Biochemist: The target is a DUF3806 domain-containing protein from Burkholderiaceae, possibly just one domain of it: MREETDQQQNDLLNGNERDFVRAVRDSIVNANPELGADPALLDRLASAYDEAKRIGLSEDGLLVKFLYLEMEVPGFYRQPVISTWLEKPGAPTDGRFKDLLDVLRKKTEDGRGDR

The starting design is this minibinder: SFFFGGLSEEDQLDMLFMLNMQALGKDEEDEIDAIIEAAKNSEYAEYYKSVAEWSEDEIDEYVKERVERYGLDEKEARKVFKLIVKIMREVFSQ

The two are predicted to dock like this:
Amino acid sequence: MREETDQQQNDLLNGNERDFVRAVRDSIVNANPELGADPALLDRLASAYDEAKRIGLSEDGLLVKFLYLEMEVPGFYRQPVISTWLEKPGAPTDGRFKDLLDVLRKKTEDGRGDR
Amino acid sequence: SFFFGGLSEEDQLDMLFMLNMQALGKDEEDEIDAIIEAAKNSEYAEYYKSVAEWSEDEIDEYVKERVERYGLDEKEARKVFKLIVKIMREVFSQ
Repeated sequence: MREETDQQQNDLLNGNERDFVRAVRDSIVNANPELGADPALLDRLASAYDEAKRIGLSEDGLLVKFLYLEMEVPGFYRQPVISTWLEKPGAPTDGRFKDLLDVLRKKTEDGRGDR
Repeated sequence: SFFFGGLSEEDQLDMLFMLNMQALGKDEEDEIDAIIEAAKNSEYAEYYKSVAEWSEDEIDEYVKERVERYGLDEKEARKVFKLIVKIMREVFSQ
């Protein structure tokens, strides 16, 4: 059992949160075996999870997508345009992140007219 | 992955553009100003300053290409992007 990463960058995460992040990390590695050799992956995902919870993201499905997006675009949530969008005062963060995901889906599916 | 290595300047503008289309579609016009102020404080500020100086032909070509590429509503996209450039000109002149 590997527990060396529990104490790395986000000691404030509780055990359930650490288990969630580790499960997502394992899912990513299962789909992308080459990432299993990245020693920083778990720490990056833990940092992203902590930030996602801090800004108010709450649905588990969206938290998973947030972590997958951190894998794809390290540090995306620190970009000023993105953080400003996600942290609009008085707006539910889950909804703001869904809107961001819709924009990203359009960019990755361009020209296809996906239905 | 599509985003391996980070987002390009073009990707940054495309995201800013389409987020503002979301904001306008939700009647959140005050958000457009906030997003463009954030763009001014980003590492892409020089790129955005150059966009603020685009000619009408450059604006029209960008919008036409993105409407086709991303399946956007042409009237809405043109309205939003022209508004973005107008606000960028105001913001970067401060």

Structural biologist: All the structures and mutational effects we discuss are computed predictions, not measurements.

Biochemist: Take binder serine 1 to valine, phenylalanine 3 to tryptophan and serine 42 to alanine. On the target, Ser1 grazes Glu72, Phe3 lies against Glu72, Val73, Leu104 and Thr108, and Ser42 meets Pro80. Help, hindrance or neither?

Structural biologist: A large predicted hindrance. Val1 still grazes Glu72, but Trp3 loses it and Ala42 leaves Pro80. No single mutation can be blamed.

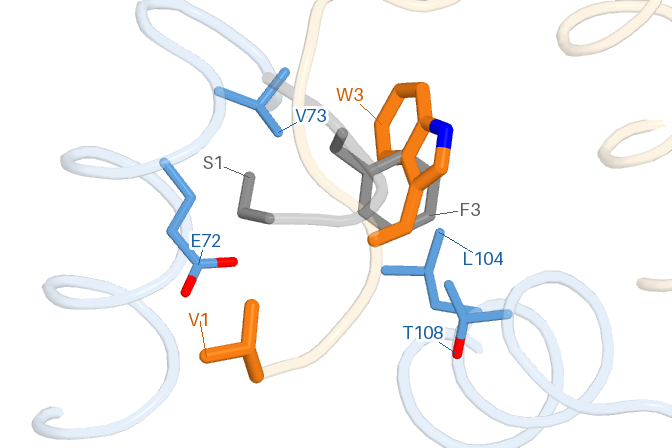
Phenylalanine 3 to tryptophan and serine 1 to valine near target Glu72, Val73, Leu104 and Thr108, with the old binder overlaid, old side chains gray, new ones orange and target residues blue. These views use one predicted model apiece and draw its polar contacts as dashes; some don't hold up in repeat predictions, and the text doesn't count them.

Biochemist: Tyr70, in the binder's fourth helix, contacts target Lys106, Lys107 and Asp110, hydrogen bonding to Lys107. Would tyrosine 70 to proline give a firmer hold?

Structural biologist: No, a weaker one is predicted. Pro70 only brushes Asp110, and binder Arg69 approaches the similarly charged Lys107. Losing the ring and hydroxyl probably matters, and proline may also distort the helix.

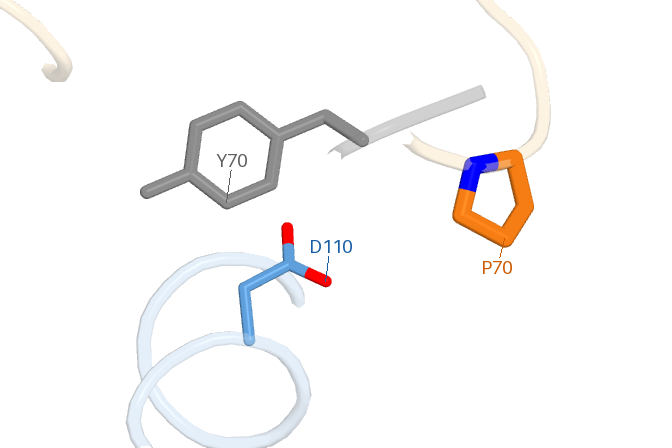
Tyrosine 70 to proline near target Asp110, with the old binder overlaid.

Biochemist: Explain what aspartate 14 to serine does. This first-helix residue forms a salt bridge with target Lys107.

Structural biologist: It impairs predicted binding. Ser14 hardly reaches Lys107, and being neutral it cannot replace the charge pairing, which is the likely cost.

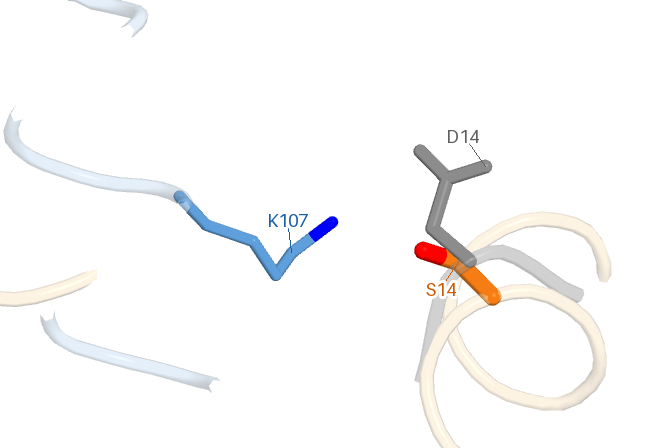
Aspartate 14 to serine beside target Lys107.

Biochemist: What is your verdict on alanine 34 to leucine, in the second helix, where it just skims target Thr84?

Structural biologist: Neither help nor hindrance, by the prediction. Leu34 settles against Thr84 and Trp85, and binder Glu37 reaches Thr84. But binder Phe2, Phe3 and Met15 each give up some contact, perhaps cancelling the gain.

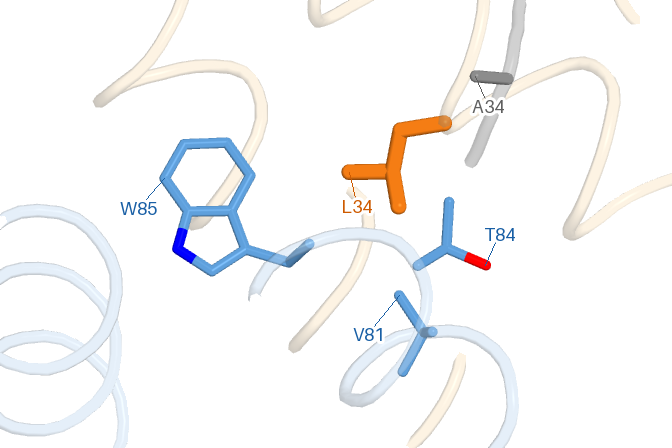
Alanine 34 to leucine beside target Val81, Thr84 and Trp85.

Biochemist: The binder's loop residue Glu31 leans on target Trp85 and Lys88 and forms salt bridges with Lys88 and Arg96. Would glutamate 31 to asparagine tighten the grip?

Structural biologist: No, the modelled grip loosens. Asn31 merely grazes target Val81 and Thr84, and the binder shifts, losing contacts as far off as Phe2 and Phe3. The negative charge may help anchor this loop.

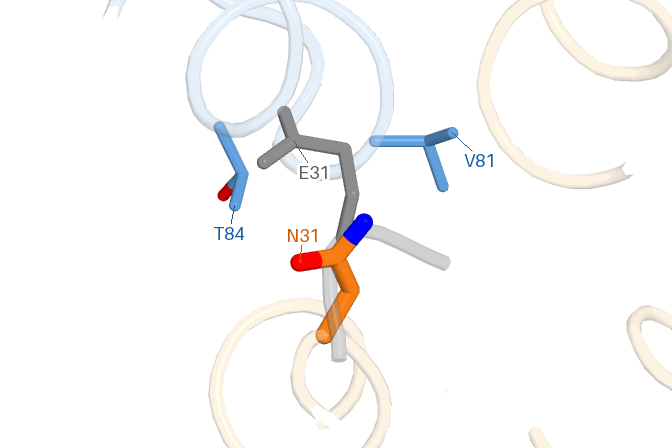
Glutamate 31 to asparagine near target Val81 and Thr84, with the old binder overlaid.

Biochemist: What does phenylalanine 3 to leucine do on its own? That ring covers target Glu72, Val73, Leu104 and Thr108.

Structural biologist: It leaves predicted binding about unchanged. Yet Leu3 makes no lasting contact, and binder Tyr70 loses target Asp110. The ring's contacts apparently matter less than they seem to.

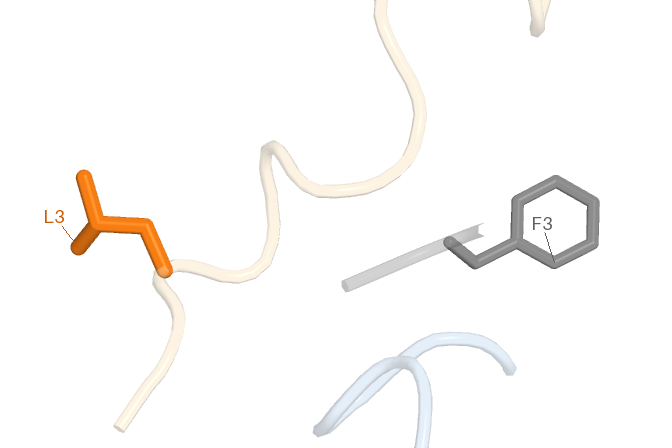
Phenylalanine 3 to leucine, with the old binder overlaid and no target residue close enough to draw.

Biochemist: How do you judge methionine 18 to glutamate, glutamate 28 to glutamine and glutamate 31 to leucine together? On the target, Met18 contacts Val103, Lys106 and Lys107, Glu28 pairs with Arg96, and Glu31 with Lys88 and Arg96.

Structural biologist: A severe hindrance in the prediction, which finds no reliable way to place the binder. Stripping acids from the loop while charging a nonpolar contact could explain it, but their shares are unknown.

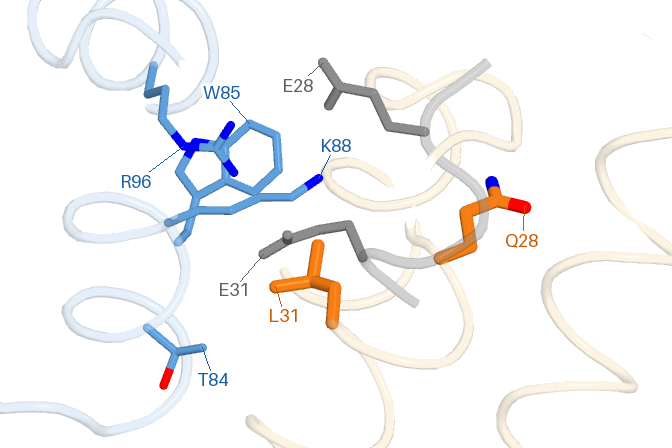
Glutamate 31 to leucine and glutamate 28 to glutamine near target Thr84, Trp85, Lys88 and Arg96.

Biochemist: Met15, in the first helix, nestles against target Ile82 and Leu104. Would methionine 15 to tryptophan hold more firmly?

Structural biologist: Less firmly, the model suggests. Trp15 adds target Val81, Leu100, Val103 and Lys107, and binder Gln22 reaches target Asp99, but binder Phe3 loses Glu72, Val73 and Leu104. The rigid ring may crowd a spot that suits flexible methionine.

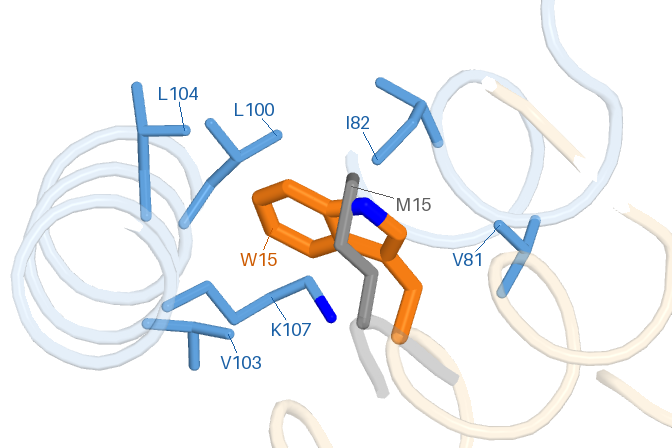
Methionine 15 to tryptophan among target Val81, Ile82, Leu100, Val103, Leu104 and Lys107.

Biochemist: One turn along, Leu19 sits against target Trp85, Leu100 and Val103. Explain the effect of leucine 19 to proline.

Structural biologist: It greatly impairs predicted binding, leaving no trustworthy binding arrangement. Proline probably both vacates that hydrophobic patch and disrupts the helix, since it cannot donate a backbone hydrogen bond.

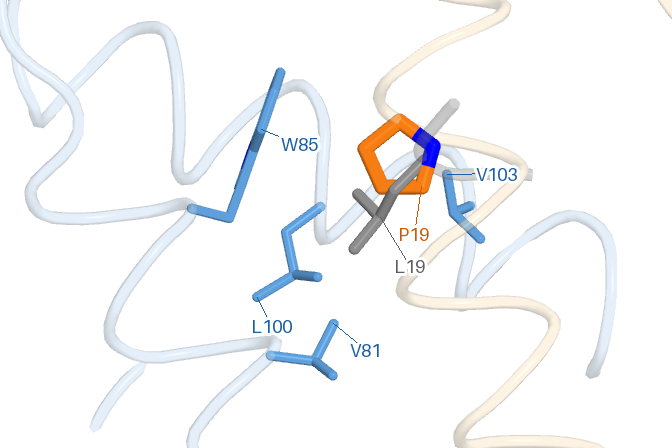
Leucine 19 to proline near target Val81, Trp85, Leu100 and Val103.

Biochemist: Is aspartate 30 to tryptophan a help or a hindrance? This loop residue has a salt bridge to target Lys88.

Structural biologist: Neither, as modelled. Trp30 rests on target Lys88 and Pro89, while binder Phe3 slips off target Glu72. The new packing may compensate, or the neighbouring acids may suffice for Lys88.

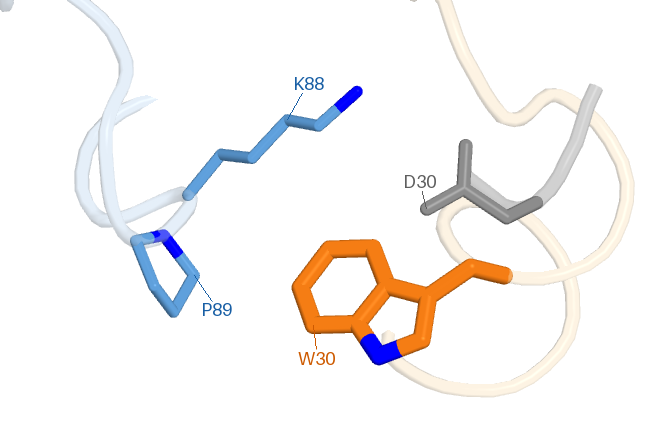
Aspartate 30 to tryptophan beside target Lys88 and Pro89.

Biochemist: Would glutamate 31 to aspartate give a firmer hold? Again, Glu31 touches target Trp85 and bridges to Lys88 and Arg96.

Structural biologist: Yes, a firmer one is predicted, and this mutant becomes the template. Asp31 gives up Trp85 but keeps both salt bridges, and binder Glu29 gains a backbone hydrogen bond to Lys88, though Phe3 loses target Glu72. Since similarly sized asparagine fared worse, I infer that the charge matters, and that a shorter acid seats the loop better.

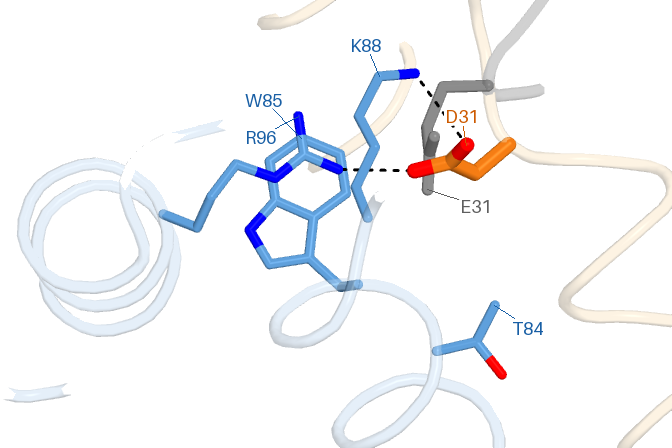
Glutamate 31 to aspartate near target Thr84, Trp85, Lys88 and Arg96.

Biochemist: On that template, what does leucine 16 to isoleucine do? Leu16, in the first helix, only brushes target Val81.

Structural biologist: It impairs computed binding. Ile16 presses closer to Val81, and binder Tyr70 hydrogen bonds to target Lys107. However, binder Leu7, Gln12 and Met15 lose packing against target Val73, Gln79 and Val81, respectively. Branching next to the backbone may unsettle the helix.

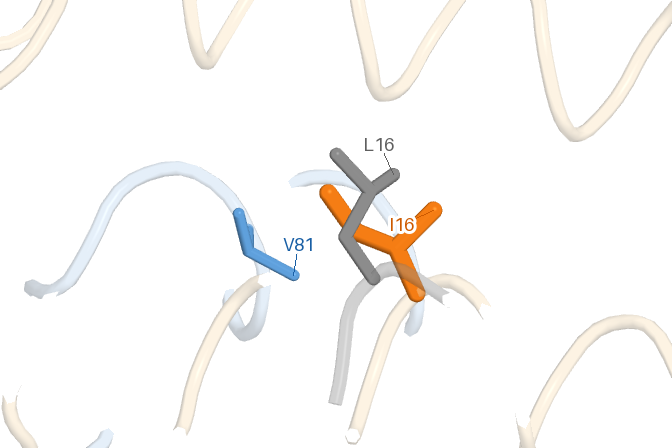
Leucine 16 to isoleucine beside target Val81.

Biochemist: Your verdict on phenylalanine 2 to tryptophan? Phe2, in the opening loop, rests on target Thr108.

Structural biologist: No real predicted difference. Trp2 scarcely touches Thr108. Binder Met18 gains target Lys107 and Gln22 hydrogen bonds to the backbone of target Asp99, while Glu29 loses its bond to target Lys88. This end of the binder seems tolerant.

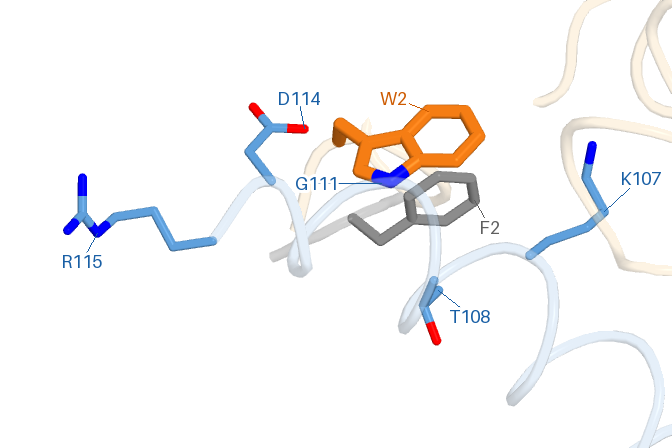
Phenylalanine 2 to tryptophan near target Lys107, Thr108, Gly111, Asp114 and Arg115.

Biochemist: Consider serine 1 to aspartate, glutamine 22 to arginine and isoleucine 35 to lysine. On the target, Ser1 grazes Glu72, Gln22 skims Asp99, Asp102, Val103 and Lys106, and Ile35 lies against Val81 and Thr84. Would this mutant grip harder?

Structural biologist: No, far less firmly in the prediction. Arg22 forms salt bridges with Asp99 and Asp102 but nears positive Lys106. Asp1 and Lys35 make no stable contact, and the binder shifts. Charging the nonpolar position 35 is a plausible culprit, though it isn't tested alone.

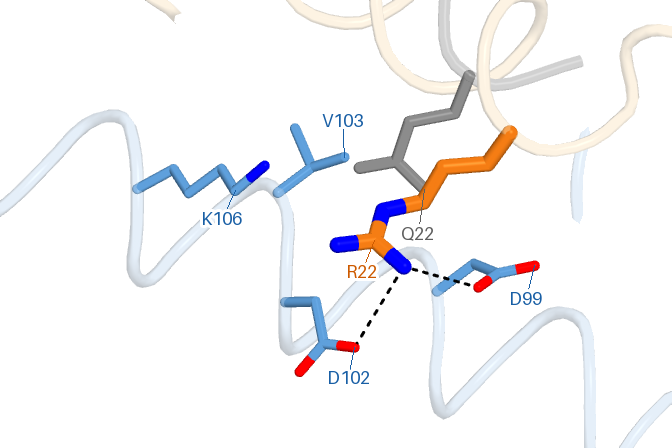
Glutamine 22 to arginine near target Asp99, Asp102, Val103 and Lys106.

Biochemist: Explain the effect of serine 1 to alanine, phenylalanine 3 to methionine and glutamine 22 to leucine. Ser1 and Gln22 start with those same light contacts, and Phe3 covers target Val73, Leu104 and Thr108.

Structural biologist: Predicted binding suffers greatly. Ala1 grazes target Glu72, Met3 just brushes Glu72 and Thr108, and Leu22 meets Asp99. Binder Glu28 and Asp30 gain salt bridges to target Lys88, but Leu7 and Gln12 lose packing against target Gln79. Nonpolar leucine may suit an acidic surface poorly, but the contacts don't single out a cause.

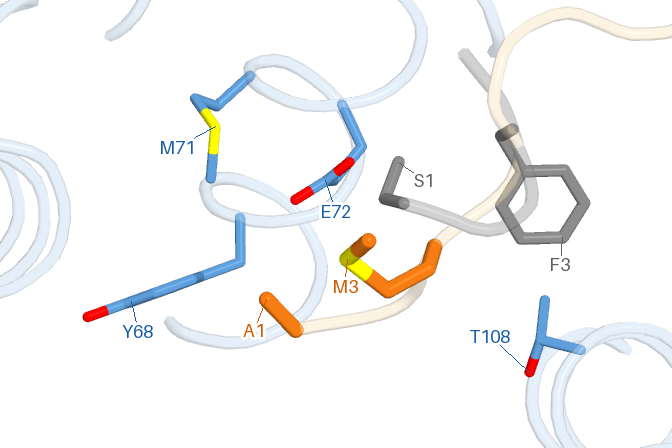
Phenylalanine 3 to methionine and serine 1 to alanine near target Tyr68, Met71, Glu72 and Thr108, with the old binder overlaid.

Biochemist: Does phenylalanine 2 to leucine help or hinder, given that ring's contact with target Thr108?

Structural biologist: Neither, according to the model. Leu2 keeps Thr108 and adds target Leu104. With tryptophan also neutral, this position seems indifferent to the exact nonpolar shape.

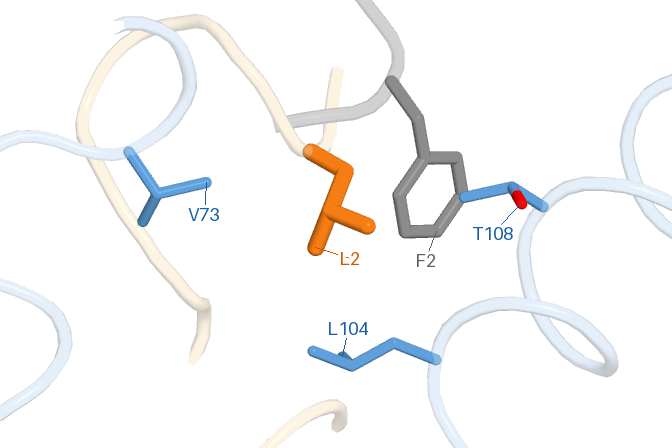
Phenylalanine 2 to leucine near target Val73, Leu104 and Thr108.

Biochemist: Now leucine 7 to phenylalanine, glutamine 22 to lysine and tyrosine 44 to asparagine. On the target, loop residue Leu7 contacts Val73 and Gln79, Gln22 skims Asp99, Asp102, Val103 and Lys106, and third-helix Tyr44 meets Gln79 and Pro80. Is the hold firmer?

Structural biologist: Yes, it is predicted to be firmer, so all three enter the template. Phe7 keeps leucine's partners and extends to target Ile82 and Leu104. Lys22 lies against Asp99 and forms a salt bridge with Asp102. Asn44 loses steady contact, and the hydrogen bonds from binder Gln12 and Glu29 disappear. Fuller hydrophobic packing and charge pairing could both contribute, but neither is isolated.

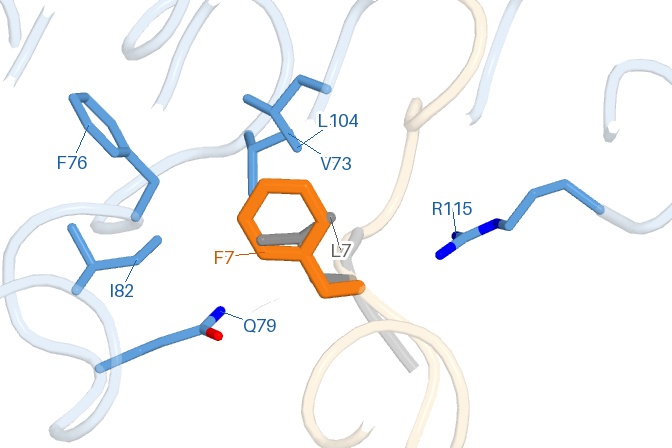
Leucine 7 to phenylalanine near target Val73, Phe76, Gln79, Ile82 and Leu104.

Biochemist: What does leucine 19 to alanine do? In this template Leu19 contacts target Trp85, Asp99, Leu100 and Val103.

Structural biologist: It sharply impairs predicted binding. Ala19 retains only Trp85, and binder Asp14, Met15 and Met18 lose some packing, although Met15 picks up target Leu100. Alanine suits helices, so this result, alongside proline's, suggests that leucine's hydrophobic bulk itself is needed.

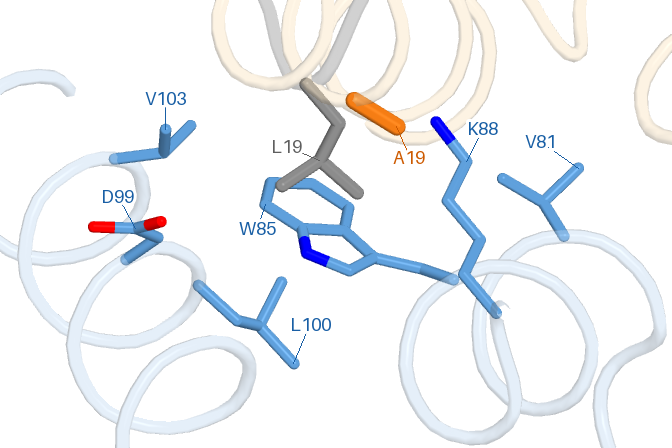
Leucine 19 to alanine near target Val81, Trp85, Asp99, Leu100 and Val103.

Biochemist: And your verdict on serine 1 to threonine, phenylalanine 3 to tyrosine and glutamate 29 to methionine? All touch the target lightly here: Ser1 at Glu72, Phe3 at Glu72 and Val73, and Glu29 at Lys88.

Structural biologist: A predicted hindrance. Thr1 grazes target Glu72 and Thr108, Tyr3 reaches target Leu104, and Met29 has no lasting partner. Removing an acid near Lys88 might matter, but these small contact changes don't settle it.

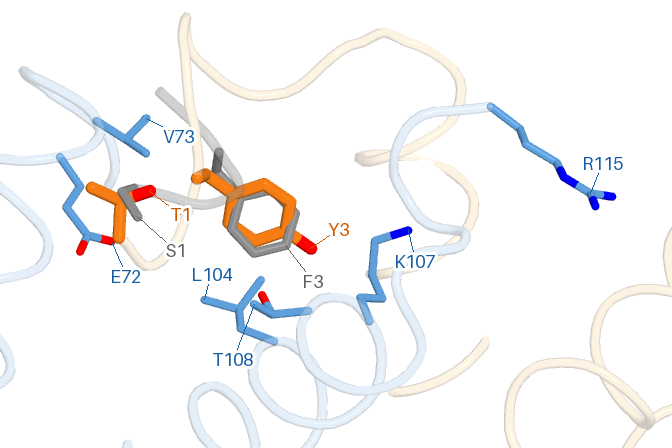
Phenylalanine 3 to tyrosine and serine 1 to threonine near target Glu72, Val73, Leu104 and Thr108.

Biochemist: Which design comes out best overall?

Structural biologist: The one carrying leucine 7 to phenylalanine, glutamine 22 to lysine, glutamate 31 to aspartate and tyrosine 44 to asparagine. It is predicted to bind better than the start, with a confidently modelled interface: SFFFGGFSEEDQLDMLFMLNMKALGKDEEDDIDAIIEAAKNSENAEYYKSVAEWSEDEIDEYVKERVERYGLDEKEARKVFKLIVKIMREVFSQ

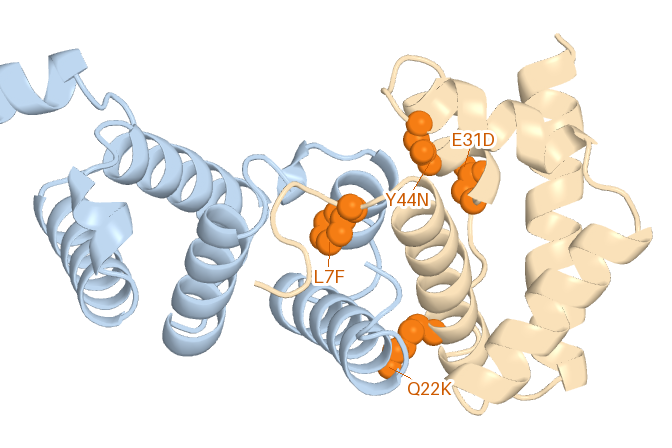
The whole final complex, with the target pale blue, the binder pale orange and side chains that differ from the start as orange spheres.

Biochemist: So what does this target want from a binder?

Structural biologist: The predictions favor a hydrophobic center with matched charges around it. Keep binder Leu19 against target Trp85, Leu100 and Val103, with Met15 and Leu16 along the same helix and Tyr70 by target Lys106, Lys107 and Asp110. Nonpolar Phe7, Met18 and Ile35 also look suitable, though they were changed only in combinations.

They favor acids facing target Lys107, notably binder Asp14, and an acidic loop facing target Lys88 and Arg96. Aspartate does best of the residues tried at 31, although in the final complex Glu28 and Asp30 make that loop's salt bridges. Binder Lys22 and Lys26 complement target Asp102 and Asp99.

Binder positions 2, 3, 30 and 34 tolerate the single mutations tried. Avoid prolines in the contacting helices, shrinking Leu19, enlarging Met15, isoleucine at 16, and neutralizing position 14 or 31. Extra contact at one residue is no guarantee of better predicted binding, especially when its neighbours lose theirs.